Redesigning a minibinder against a Devosia cytochrome c domain-containing protein

The starting design was a 79-residue minibinder that laid its fourth strand and second helix against a cytochrome c domain-containing protein from Devosia epidermidihirudinis. All structures and outcomes here were computed, and none was checked by experiment.

Target sequence: MPSFVIASTTAYAEDNLPSASFTAAQAQRGHDQYRRNCLDCHGENLDDGEFGGAPLRGNSFRSKWFDSNADFLFDYMQAAMPPDRPGTLSDATYADILAYVLSRNNVAAGSAELPSNFDALAELMIRQ

Starting binder sequence: MVNIRLEKLGKYRAILVKSSLGKYAFVYAEPGFPPPYFDPEAAEFLEEYFEGQGYNVLFFPSEEAARKFLRLYLRRLRR

Structure prediction before any mutation:
Amino acid sequence: MPSFVIASTTAYAEDNLPSASFTAAQAQRGHDQYRRNCLDCHGENLDDGEFGGAPLRGNSFRSKWFDSNADFLFDYMQAAMPPDRPGTLSDATYADILAYVLSRNNVAAGSAELPSNFDALAELMIRQ
Amino acid sequence: MVNIRLEKLGKYRAILVKSSLGKYAFVYAEPGFPPPYFDPEAAEFLEEYFEGQGYNVLFFPSEEAARKFLRLYLRRLRR
């Protein structure tokens, strides 16, 4: 059998950007902030809450935000959420909430926190 | 290249954006009317209407918020 090369498709199929990741501690902080700021509209299960907020998990959520730079969703959260007081949470709080939401969409926790600034988030892709 | 147009649906407006980043409808209500996500029947109609045309629908609390996001979106295309 001749030699063959097994190319890693993950290294070559990516847009030259690493995948967004977060720590378990960050996701737990994000869960606490989600309960304070997001639960009424999005529900405990990140589906429809009492006021019919858009799903924050599942195929419709992933079709909007996965395979895109992490700053895109982060920017939207700051522009539009919470709907009664958009942009009023700190950058760190928005990043923590984003980490929690990603943890509920099968993105694995890692050793580094998800950053809370636009430039750093633009260098990360939301995958998995 | 980016294509942007405005569509009016009663008390709602949609900024329709097509680009290499995808097709999006940035939807908000005229001043004096509640934003779409405070009216579940309207939100469902708007989602079906624009998703049926291939747009990802995002709701905003105001025209100002939608246009601020549009500016950030356009800056992203210049990278």

The binder's fourth strand made backbone hydrogen bonds to target K64 and Y76, and its side chains rested on target W65 and Y76. The second helix covered target F72 and formed salt bridges with target D71 and D75, while binder loops reached target P83 and P86.

The first round replaced Y with I at position 73, in the second helix, where the tyrosine lay against target F72. This was predicted to be deleterious. Isoleucine only grazed F72, binder Y24 lost that ring too, and binder R76 lost its salt bridge to target D75. The shorter side chain probably could not fill out the aromatic cluster.

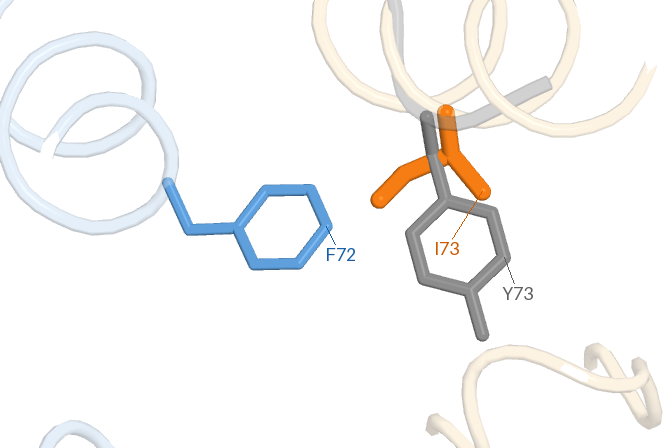
Y to I at position 73 beside target F72, with the old side chain gray, the new one orange and target residues blue. Here and below, any dashes link polar atoms that lie close in one sampled model; the text goes by what most predictions agree on, which may be fewer bonds.

Round 2 changed L to F at position 58, a fourth-strand residue resting on target W65 and Y76. The prediction was neutral. Phenylalanine also reached target K64 and F72, but the salt bridge from binder R76 to target D75 disappeared. The patch apparently had room for a ring without needing one.

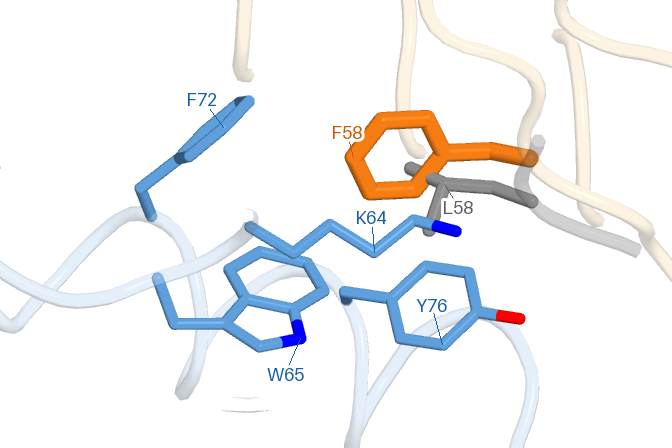
L to F at position 58, with target K64, W65, F72 and Y76.

In round 3, F became R at position 69, where the helix pressed a ring against target F72, D75, Y76 and A79. The replacement was predicted to be deleterious. Arginine formed a salt bridge with target D75 and touched target W65 and F72, but the binder shifted, and its Y24 and Y73 came off target F72. The new charge pair seemed a poor trade for a central hydrophobic ring.

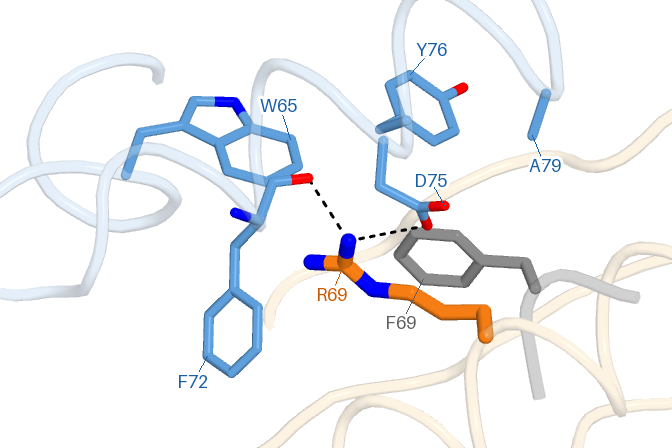
F to R at position 69, with target W65, F72, D75, Y76 and A79.

Round 4 combined L to I at position 58, over target W65 and Y76, with R to V at position 76, a helix residue that paired with target D71 and D75 and leaned on target F72. Together they were predicted to be neutral. Isoleucine added target F72 to the leucine's partners, and valine touched target F118. The lost salt bridges were either dispensable or offset by new packing.

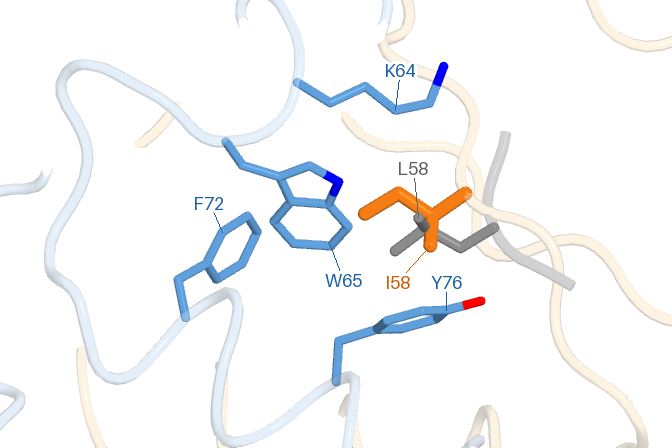
L to I at position 58, with target K64, W65, F72 and Y76.

Round 5 paired L to F at position 58, again over target W65 and Y76, with P to K at position 61, a loop residue nestled against target A80 and P86. The prediction was strongly deleterious, and the binder could not be placed reliably. Since F58 alone had been neutral, suspicion fell on the long, charged lysine in a nonpolar spot.

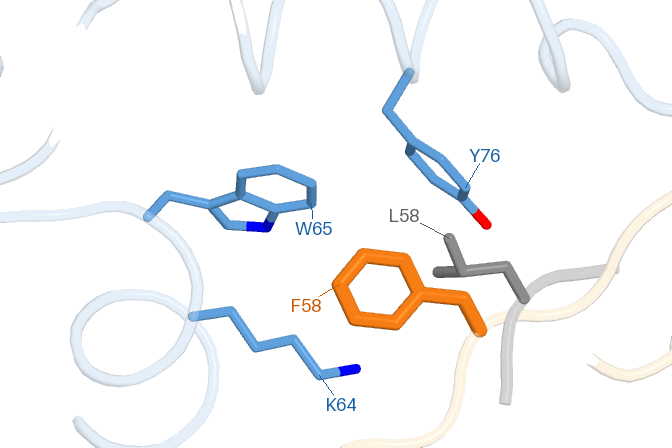
L to F at position 58, with target K64, W65 and Y76.

Round 6 made a single replacement, P to S at position 61, beside target A80 and P86. It was predicted to be deleterious. Serine kept P86 but lost A80, plausibly because it lacked proline's nonpolar surface and rigidity.

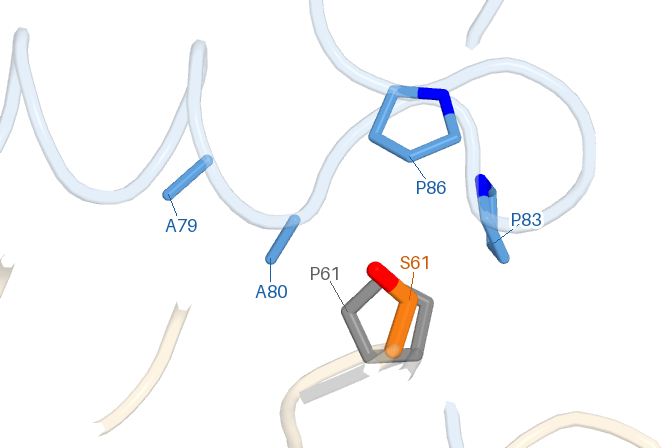
P to S at position 61, with target A79, A80, P83 and P86.

In round 7, F to W at position 59, whose backbone bonded to target Y76, accompanied P to F at position 61, next to target A80 and P86. The pair was predicted to be deleterious. The backbone bond survived, but F61 traded its partners for target P83, which binder F38 lost. The ring may have fitted poorly, though the tryptophan could also have contributed.

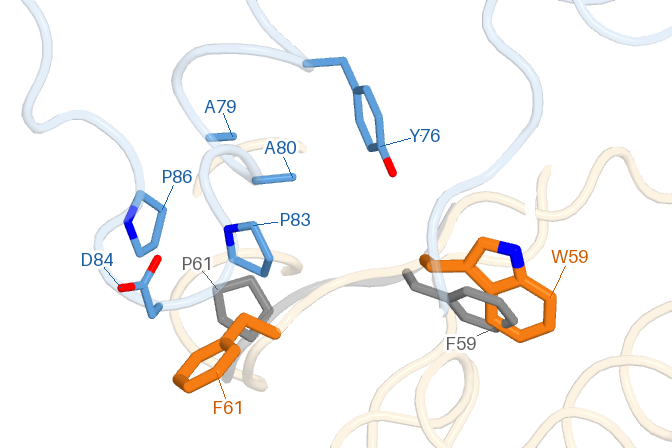
P to F at position 61 and F to W at position 59, with target Y76, A79, A80, P83, D84 and P86.

Round 8 brought F to L at position 59, the strand residue bonded to target Y76, and L to F at position 72, a helix residue lying on target D75. This combination was predicted to be strongly beneficial and became the best design so far, carrying both replacements forward. Each position kept its contact. Elsewhere, binder Y37 gained a hydrogen bond to target Y76 and packing on target M81, and binder P61 reached target P83 as binder F38 drew back. The binder may have seated better, but neither replacement could be credited separately.

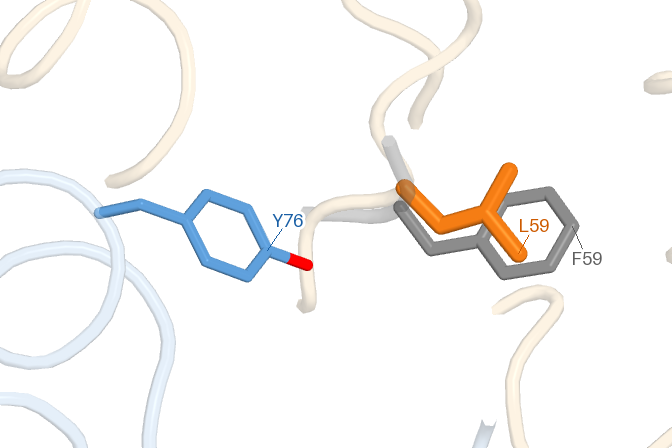
F to L at position 59, with target Y76.

Round 9 made two helix replacements: A to F at position 65, which grazed target A79, and R to P at position 76, which engaged target D71, D75 and F72. A strongly deleterious effect was predicted, with no dependable binding arrangement. Proline could have broken the helix, phenylalanine could have crowded the interface, or both.

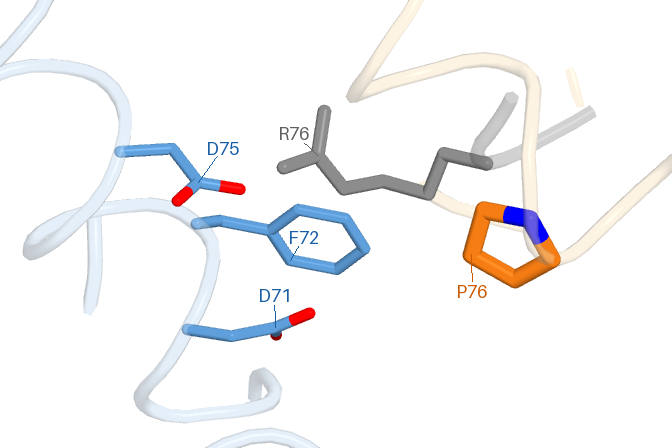
R to P at position 76, with target D71, F72 and D75.

Round 10 tried R to M at position 76, removing the charge that paired with target D71 and D75 beside target F72. This came out neutral in the prediction. Methionine still lay on F72, and new hydrogen bonds formed elsewhere. As in round 4, these salt bridges appeared replaceable.

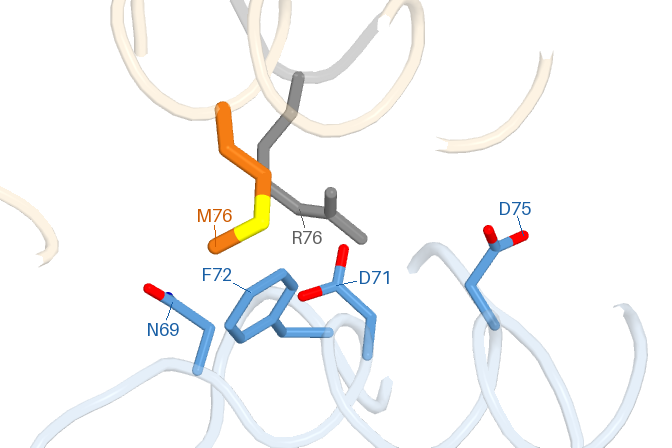
R to M at position 76, with target N69, D71, F72 and D75.

Round 11 joined F to M at position 38, a loop residue brushing target F51 and P83, with E to D at position 48, in the first helix and without lasting target contact. The result was predicted to be deleterious. Methionine only skimmed F51, D48 stayed off the target, and binder Y37 lost target Y76 and M81. The ring may have supported the loop, although the two effects were not separated.

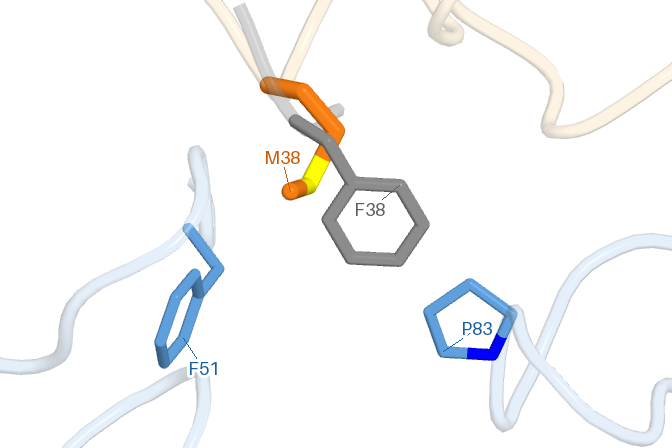
F to M at position 38, with target F51 and P83.

In round 12, K became E at position 68, where the helix rested on target A79. The charge reversal was predicted to be strongly deleterious. Glutamate made no lasting contact, binder F60 left target A80, and binder Y37 left target Y76 and M81. Repulsion from nearby target D75 was a possible cause, as was losing lysine's long nonpolar stem.

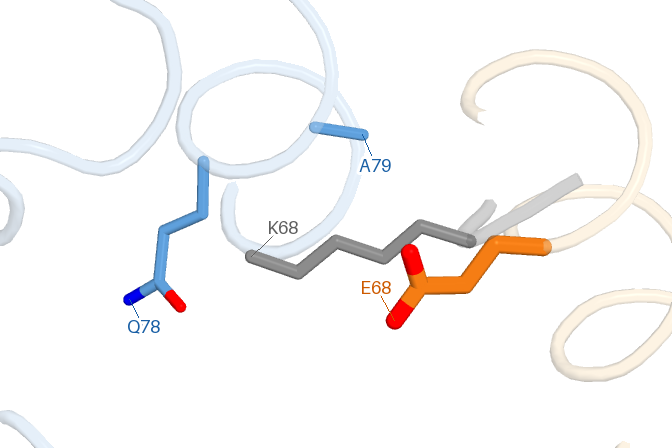
K to E at position 68, with target Q78 and A79.

Round 13 changed P to L at position 61, by now touching target A80, P83 and P86. The predicted effect was strongly deleterious. Leucine retained only P86, and binder F60 and K68 lost their alanine partners. With the serine result, this suggested that proline's shape mattered more than hydrophobicity alone.

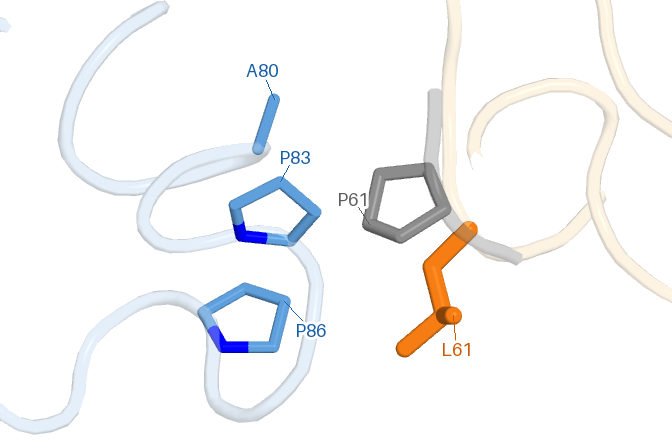
P to L at position 61, with target A80, P83 and P86.

Round 14 combined F to W at position 60, a strand residue on target Y76 and A80, with R to M at position 76, facing target D71, D75 and F72. These were predicted to be strongly deleterious. Tryptophan added target A79 and methionine kept target F72, but binder Y37 and P61 lost contacts. Because M76 alone had been neutral, the larger ring was the likelier cause, perhaps by prying the neighboring loops away.

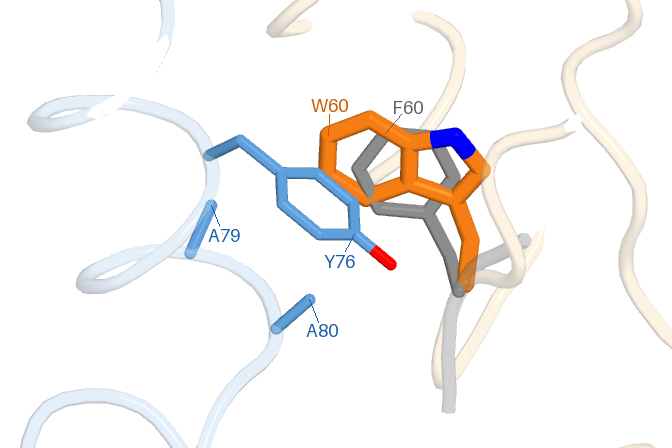
F to W at position 60, with target Y76, A79 and A80.

Round 15 replaced R with V at position 75, a helix residue that formed a salt bridge with target D75 and lay on target F118. Neutral was the prediction. Valine hardly reached F118, while binder Y37 gained a backbone hydrogen bond to target G52. This salt bridge also seemed optional.

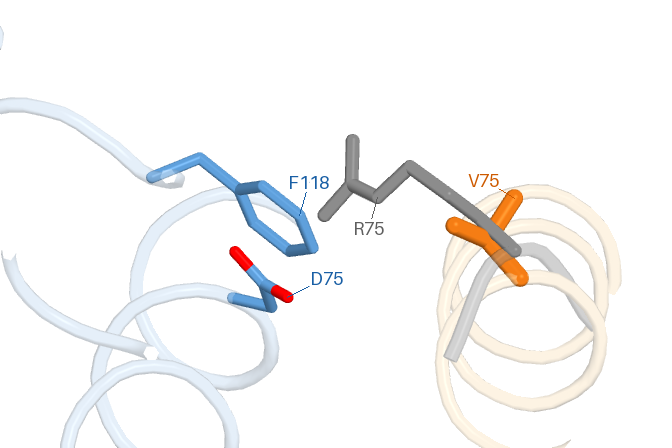
R to V at position 75, with target D75 and F118.

Round 16 altered two loops, with Y to L at position 37, which contacted target Y76, M81 and P83, and P to Y at position 61, against target A80, P83 and P86. The pair was predicted to be strongly deleterious. L37 kept only P83 and Y61 only P86. Losing proline fitted the earlier pattern, but leucine's share remained unknown.

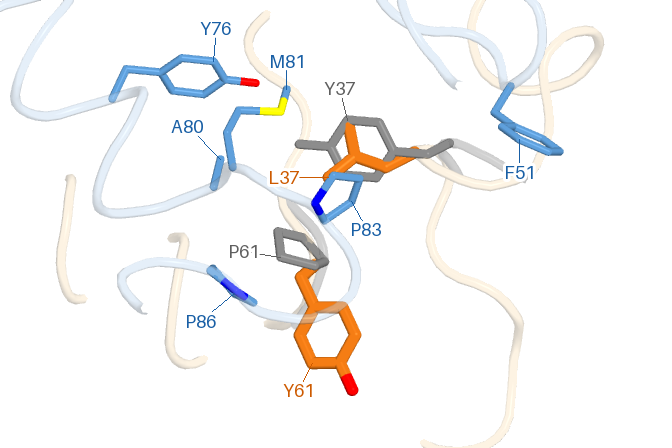
Y to L at position 37 and P to Y at position 61, with target F51, Y76, A80, M81, P83 and P86.

In round 17, F became A at position 38, which lightly touched target F51 and P83. The truncation was predicted to be deleterious. Alanine had no stable contact, and binder Y37 again lost target Y76 and M81, supporting the inference that the ring positioned this loop.

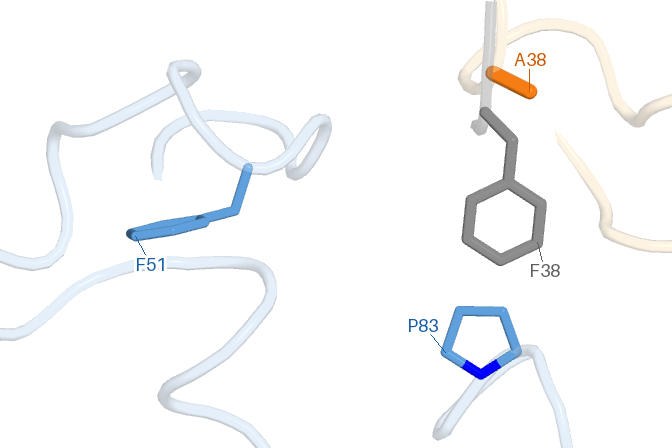
F to A at position 38, with target F51 and P83.

Round 18 changed Y to I at position 37, where tyrosine hydrogen-bonded to target Y76 and covered target M81 and P83. It was predicted to be beneficial and was kept in the new best design so far. The hydrogen bond vanished, but isoleucine held M81 and P83, binder F38 settled onto target P83 and D84, and binder R79 reached target A122. A compact, branched side chain probably let the loop pack better.

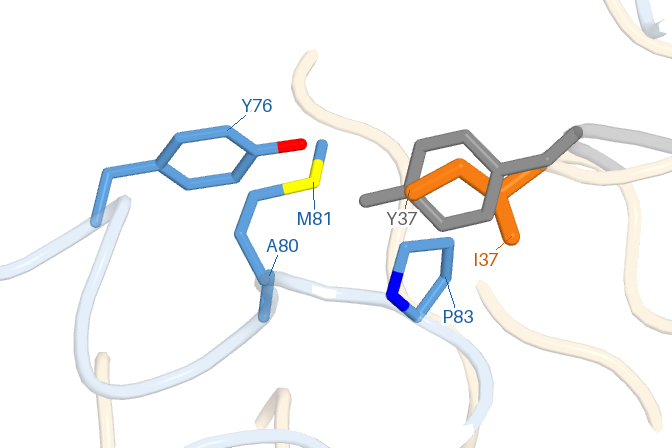
Y to I at position 37, with target Y76, A80, M81 and P83.

Round 19 tried F to Y at position 72, where the binder's ring lay on target D75. The added hydroxyl was predicted to be neutral. Tyrosine made the same contact with no apparent new hydrogen bond, and phenylalanine stayed.

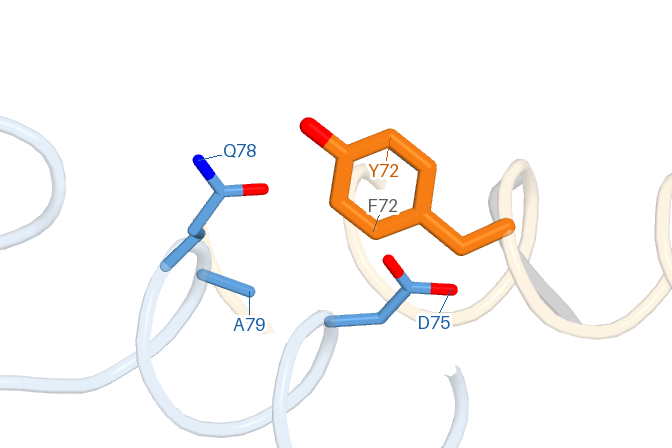
F to Y at position 72, with target D75, Q78 and A79.

The best design overall came from round 18 and carried Y to I at position 37, F to L at position 59 and L to F at position 72. Its interface was confidently modelled and predicted to be far better than the starting one.

Final binder sequence: MVNIRLEKLGKYRAILVKSSLGKYAFVYAEPGFPPPIFDPEAAEFLEEYFEGQGYNVLLFPSEEAARKFLRFYLRRLRR

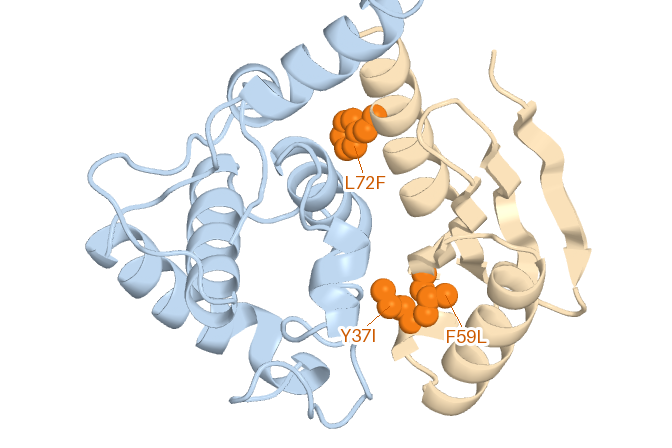
The final complex, with the target pale blue, the binder pale orange and side chains that differ from the start as orange spheres.

For this target, the predictions favored a binder strand with backbone bonds to target K64 and Y76 and a hydrophobic residue at position 58 over target W65. They favored binder F69 and Y73 around target F72, K68 on target A79, and F60 and P61 at target A80. Against target M81 and P83, they preferred compact I37 supported by F38. Binder L59 and F72 were favored as a pair, with tyrosine also tolerated at position 72, while the binder's arginines at 75 and 76 were individually replaceable. The predictions argued against replacing proline 61, putting arginine at 69 or glutamate at 68, and shrinking 38 or 73. Less certainly, they also disfavored tryptophan at 60 and the combination of phenylalanine at 65 with proline at 76.